Substitutions in a minibinder against a bacterial acyltransferase

The target is an acyltransferase from a Gammaproteobacteria bacterium.

Target sequence: MNMGSCCDSLTNAVNTEIRLDRVDDFRACCLNLAEQAQRTLEIFSHDLDATLYDRQPFLAAVKDFCLRSHINQVRILLQNNSQVQKKGHRLVELIRRLPSSMEIRRPNPDYIAHQENFLIADQRAYIRWRLSNRYQGEAVCDNRLKAQGLSNLFNEIWQCSQPDSDLRRLNL

Starting binder sequence: SIEEFIREIGKESPEAIKAVFNALQALIKEIARRAKEEGKDTPEVKKLRVDLAYLQYRVGMTYEPN

The two are predicted to dock like this:
Amino acid sequence: MNMGSCCDSLTNAVNTEIRLDRVDDFRACCLNLAEQAQRTLEIFSHDLDATLYDRQPFLAAVKDFCLRSHINQVRILLQNNSQVQKKGHRLVELIRRLPSSMEIRRPNPDYIAHQENFLIADQRAYIRWRLSNRYQGEAVCDNRLKAQGLSNLFNEIWQCSQPDSDLRRLNL
Amino acid sequence: SIEEFIREIGKESPEAIKAVFNALQALIKEIARRAKEEGKDTPEVKKLRVDLAYLQYRVGMTYEPN
Repeated sequence: MNMGSCCDSLTNAVNTEIRLDRVDDFRACCLNLAEQAQRTLEIFSHDLDATLYDRQPFLAAVKDFCLRSHINQVRILLQNNSQVQKKGHRLVELIRRLPSSMEIRRPNPDYIAHQENFLIADQRAYIRWRLSNRYQGEAVCDNRLKAQGLSNLFNEIWQCSQPDSDLRRLNL
Repeated sequence: SIEEFIREIGKESPEAIKAVFNALQALIKEIARRAKEEGKDTPEVKKLRVDLAYLQYRVGMTYEPN
């Protein structure tokens, strides 16, 4: 099984890029990244794909990550919040409960990067795919040069983004 | 434009690779010039910084050794 091997405990996975082409591979990798994260999780997403991110194992891993240390941070750039607003999303519910550890923002829609989707752990590991290639992508367990490049892109967009006031409202 | 230079990345010829790295350097210099003359927080400088970060990411994905 090569699913989640990028986030496996095997040390020989350094710099290894793994191609993913099944939704179950995406789910396993996202879960592994959240479980192994030590400091940061960064999500750049079109619609916060509920198939990947609104799943109990993933939600539990993100919650445990946030509660492990007060310096652990989850940052989410969400391009389109309409499905989340219409249907709800348990990761957004978690954000509202953990506002010191988690933040969600709306990026400027005109950025060339809008076709990208990715989840980055610790500026070291990531999964990425393009919007047009549903559940076809790449994952890397340990490549700081590539992961830091992707995280720098995230941070530059983050600096120009606005808090998503529609989703940050307190639970009522 | 950055989209044009990203297309050159896929060609992997010495000329295309050189053009891509030259575009990186030119963009870095332009950002520095605008930040000094106009301020680092203008919408134009912020846009250029995102363009640079995207180009650097695409270059890293194409040319980084495995």

All structures here are models, and every effect on binding is predicted from them rather than measured.

1. Y54I, in helix 3 of the binder, is predicted to weaken binding greatly. Y54 lies against target I112, A113, E116 and L153 and hydrogen bonds to E116. Isoleucine keeps only L153, probably because it lacks the ring's reach, and binder E3 and N66 also lose contacts. The starting sequence remains the working design.

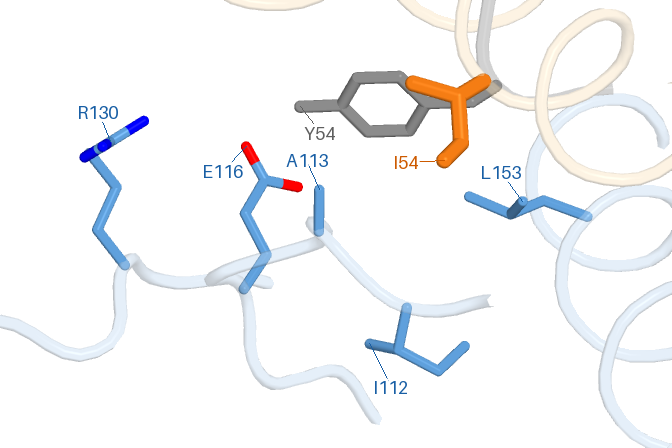
Y54I with target I112, A113, E116, R130 and L153, showing the old side chain in gray, the new one in orange and the target residues in blue. Here and below, any dashes link polar atoms that lie close in one sampled model; some don't hold up in repeat predictions, and the text doesn't count them.

2. D51E with G60A is predicted to be neutral, and neither is kept. Binder position 51 gives up a marginal contact with target I112, while position 60 still only grazes target K146. Binder Y54 trades target I112 and A113 for H114, apparently at little net cost.

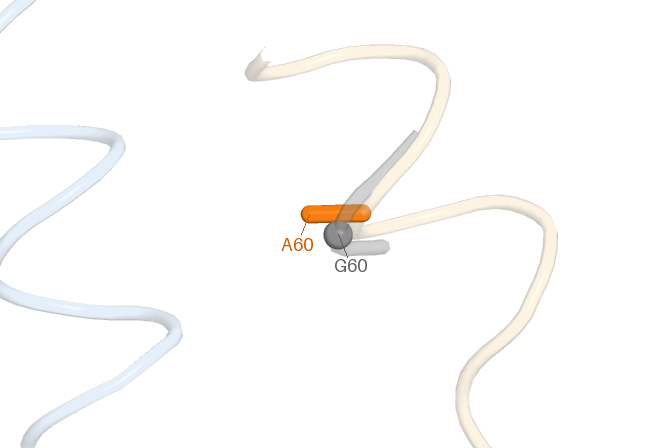
G60A, with no target residue near enough to draw.

3. K18E, in helix 2, is expected to help, and it enters the working design. Neither side chain has a stable contact with the target, so the contacts do not explain the gain. Reversing the charge might affect longer-range electrostatics or the binder's own fold.

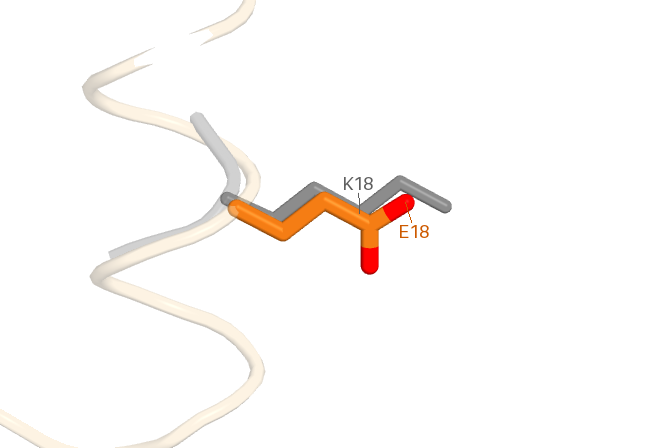
K18E, with no target residue within drawing range.

4. With G60A alone, computed binding goes down, so glycine stays. Either residue merely brushes target K146, but binder Y54 loses its packing against target I112. The added methyl may subtly change how helix 3 sits in this pose.

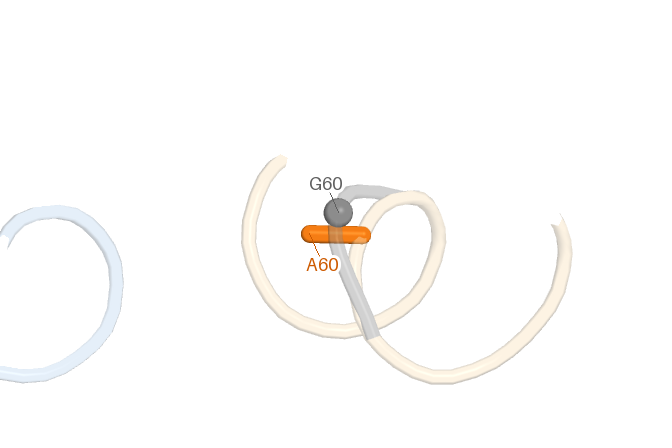
The G60A site, without any target residue close enough to show.

5. The variant carrying V50I, A53K and R58V is a poorer predicted binder and is dropped. Positions 50 and 53 keep their partners, and V58 removes a positive charge near target R130, which ought to relieve repulsion. However, binder Y57 loses its hydrogen bond and packing with target E116. That may outweigh new packing on target Y111, though no single substitution can be blamed.

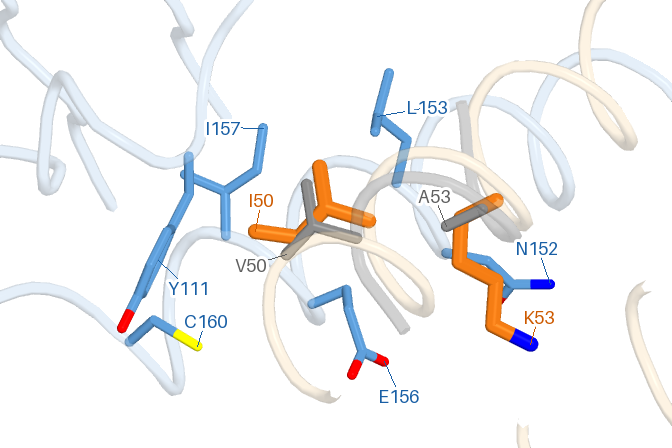
V50I and A53K among target Y111, N152, L153, E156, I157 and C160.

6. Combining V50L and E64F is predicted to be strongly deleterious. Leucine meets the same target residues as valine: Y111, E156 and I157. In the binder's tail, F64 retains a backbone hydrogen bond to target K146 but no longer rests on L145. These modest changes do not readily account for so large a drop, and the pair is discarded.

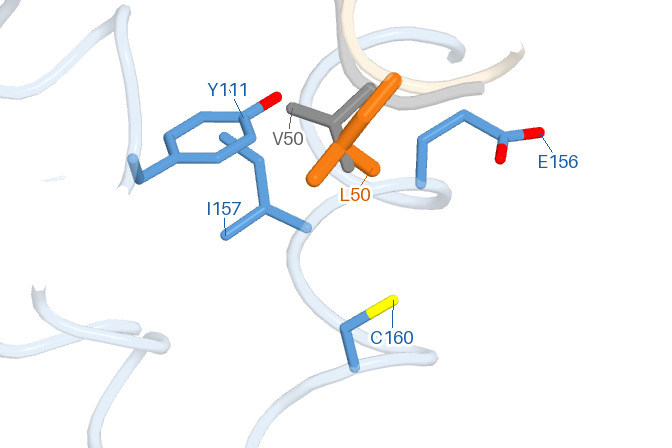
V50L beside target Y111, E156, I157 and C160.

7. G60L plus N66E is expected to hurt and is not adopted. Leucine gains packing against target L145 and K146, while position 66 loses its hydrogen bond to K146. Binder Y54 finds a hydrogen bond to target R130, but binder Y57 loses target E116 and L153. Extra bulk at position 60 may disturb Y57, one helical turn away.

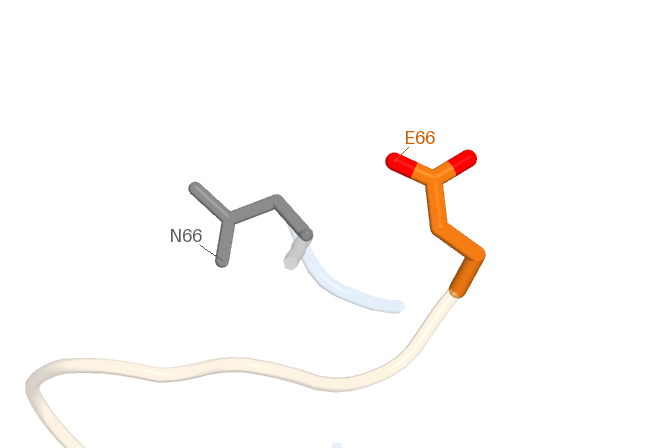
N66E, with the old binder superimposed on the new pose and no target residue near enough to draw.

8. Pairing I9L with G60A is predicted to weaken binding. Position 9, in helix 1, has no lasting target contact in either form, and A60 only skims target K146. The contacts offer no explanation, although the result matches G60A alone. The working design still carries only K18E.

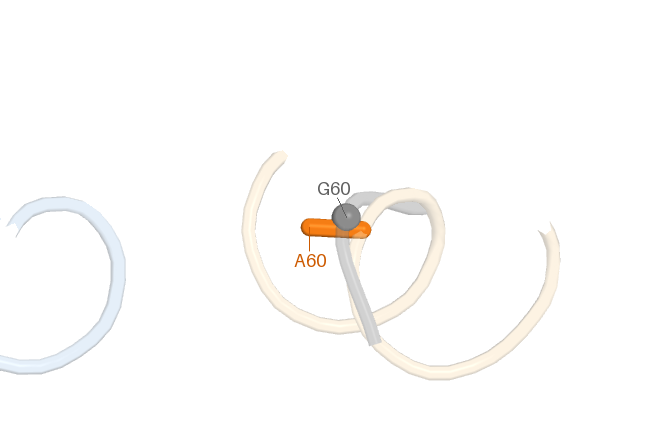
G60A in this variant, with no target residue in drawing range.

9. With A53W and E64Y, computed binding goes down sharply, and both are dropped. The binder takes a different pose: W53 lies among target T16, I18, C29 and their neighbors, and binder Y64 meets target C7 and R124. A53 normally sits against target L153 and E156, where tryptophan plausibly cannot fit, though its effect is not isolated here.

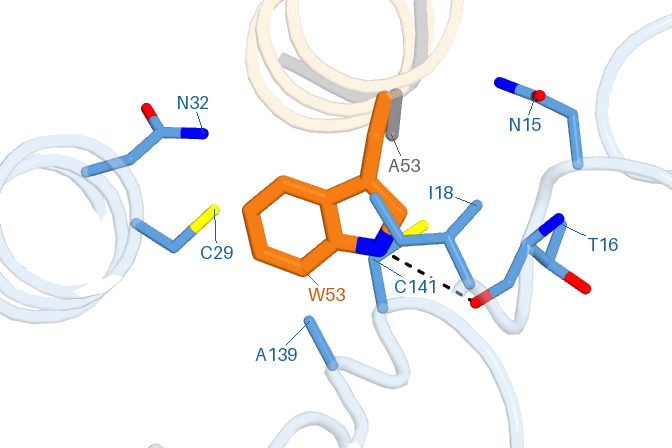
A53W near target T16, I18, C29, N32, A139 and C141, with the old binder superimposed on the new pose.

10. K46R, Y54R and M61K together give a far poorer predicted binder, which is set aside. No reliable pose emerges, so the new contacts cannot be read. In the working design, K46 touches target C160, Y54 covers target I112, E116 and L153, and M61 lies against target Y126, R128 and K146. Turning two packing residues into cations, one beside basic target residues, is a likely cause.

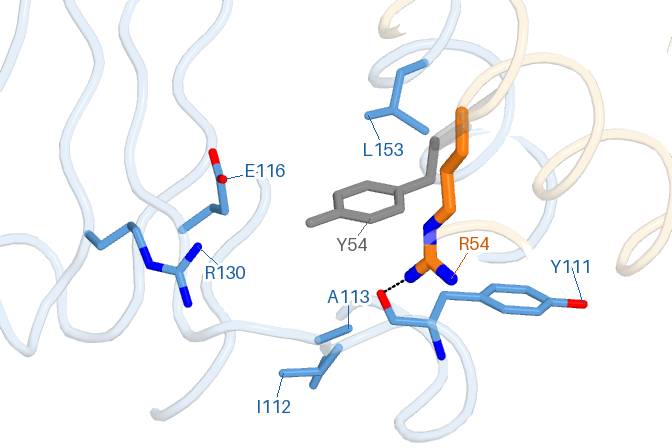
Y54R with target Y111, I112, A113, E116, R130 and L153.

11. R49H with N66S is predicted to strengthen binding, and this variant becomes the working design. H49 replaces the salt bridge to target E156 with a hydrogen bond, and S66 lets go of target K146. The pose shifts: binder Y54 leaves target I112 and E116, while F21 in binder helix 2 settles onto target L145, Q148 and G149. This added packing may explain the gain, but which substitution brings it about is unresolved.

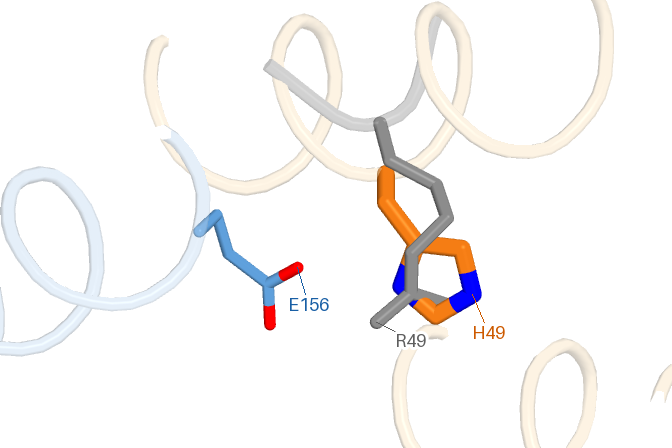
R49H next to target E156.

12. Q25S, H49R and G60A are jointly predicted to be beneficial, and all are carried forward. R49 restores the salt bridge to target E156, while S25 gives up a hydrogen bond to target N152. A60 lightly contacts target L145, K146 and G149, and the backbone of binder Y63 gains a hydrogen bond to K146. Since G60A alone was unfavorable earlier, either the shifted pose may accommodate it or the other substitutions may cover its cost.

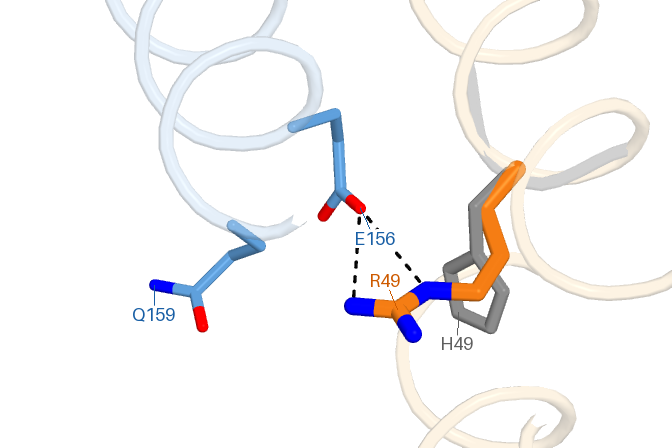
H49R with target E156 and Q159.

13. The combination of P43V, A53F and Y57E is expected to hurt badly and is not kept. Position 43 loses its backbone hydrogen bond to target Y111, and F53 adds contact with target N152. E57 forms a salt bridge with target R128 but loses the tyrosine's contacts with target E116 and L153. Binder V50 and M61 also lose some packing. Crowding at position 53 and repulsion from E116 are both plausible contributors.

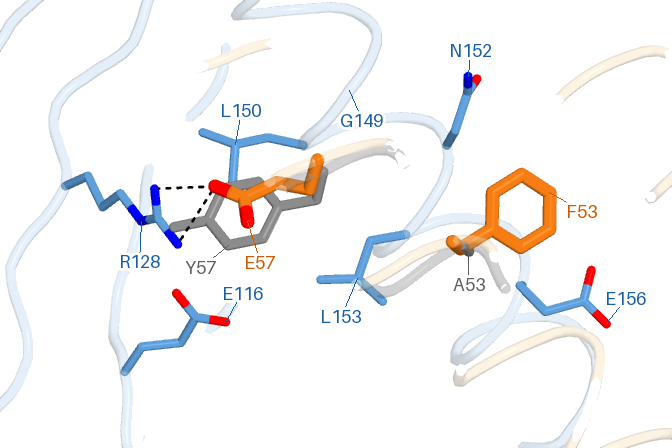
Y57E and A53F among target E116, R128, G149, L150, N152, L153 and E156.

14. Under I17F and Q56T, computed binding goes down steeply, so the working design stands. F17 loses a faint contact with target L145, and threonine, shorter than glutamine, fails to hydrogen bond to target N152. Binder F21 also comes off target L145, Q148 and G149, perhaps displaced by the new ring one turn away. Either substitution could be responsible.

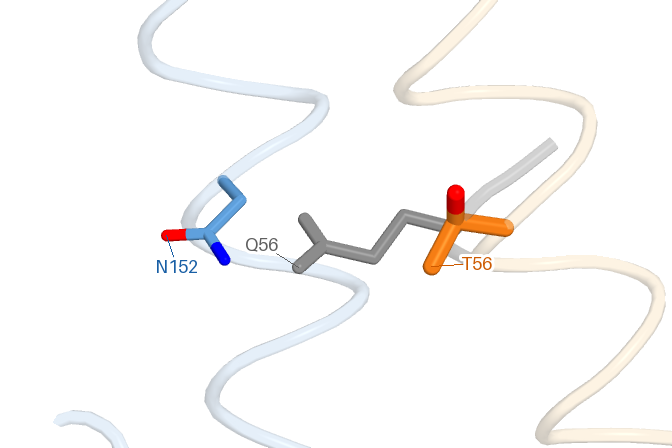
Q56T beside target N152.

15. A60Y, M61Q and Y63Q are predicted to weaken binding severely and are discarded. Q61 exchanges methionine's packing against target Y126, R128 and K146 for a hydrogen bond to target E138. Y60 now covers target L145 and G149, while binder Q63 loses L145 and binder F21 loses its whole patch. The new contacts seem a poor replacement for the nonpolar packing lost.

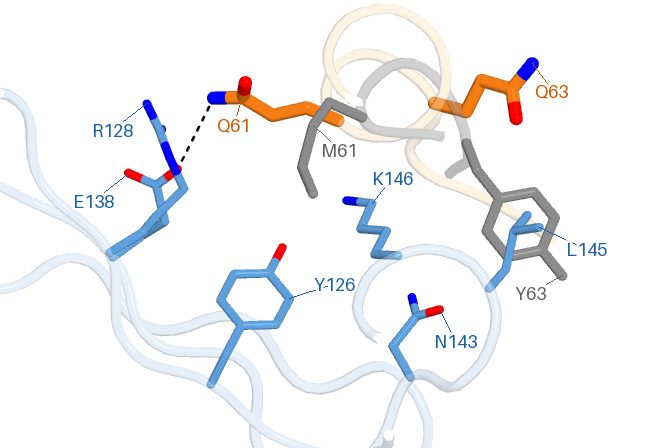
M61Q and Y63Q with target Y126, R128, E138, N143, L145 and K146.

16. K46L with E64R leaves computed binding about level, and neither is adopted. Leucine rests against target C160 as lysine does, suggesting that this contact needs only an aliphatic chain. Position 64 loses just a glancing contact with target K146.

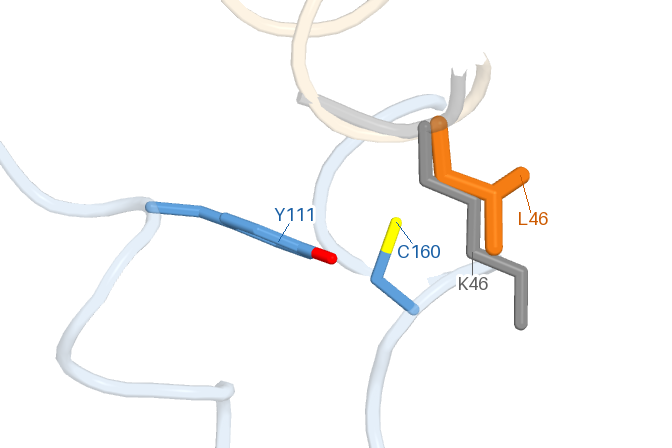
K46L near target Y111 and C160.

The best design overall is variant 12, which differs from the start by K18E, Q25S, G60A and N66S. It is a far better predicted binder than the starting design, and its interface is modelled with confidence.

Final binder sequence: SIEEFIREIGKESPEAIEAVFNALSALIKEIARRAKEEGKDTPEVKKLRVDLAYLQYRVAMTYEPS

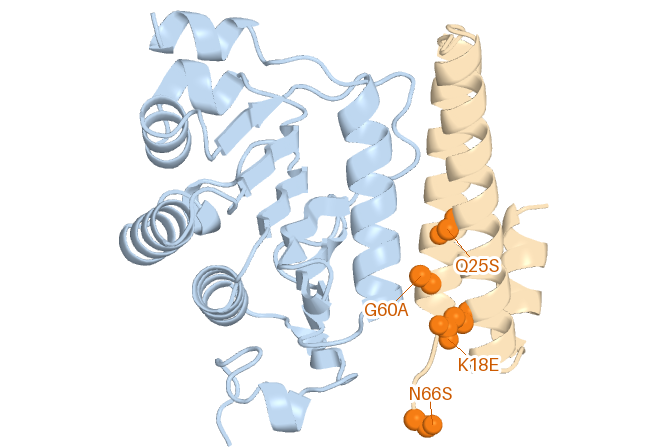
The final complex, with the target in pale blue, the binder in pale orange and the side chains that differ from the start as orange spheres.

The predictions favor an interface carried by binder helix 3. At its center, Y57 hydrogen bonds to target E116 and R128 while its ring covers target G149, L150 and L153. Around it, the favored side chains are an aromatic at 54 against target H114 and L153, a small alanine at 53 against target L153 and E156, a compact valine at 50 against target Y111 and I157, and a flexible, nonpolar methionine at 61 against target Y126, R128 and K146. Along the polar edge, binder R49 pairs with target E156 and binder Q56 with target N152. Outside this helix, binder F21 and Y63 add aromatic packing around target L145.

The predictions disfavor bulky residues at binder positions 53 and 60, charged or small polar replacements for Y54, Y57 and M61, and changes that dislodge F21. Much of this is inferred from combined substitutions, with Y54 having the most direct support. Binder positions 46 and 51 appear more tolerant, as does 64 in the final pose. Residues away from the interface also deserve attention, since glutamate at 18 improves predicted binding without any stable target contact.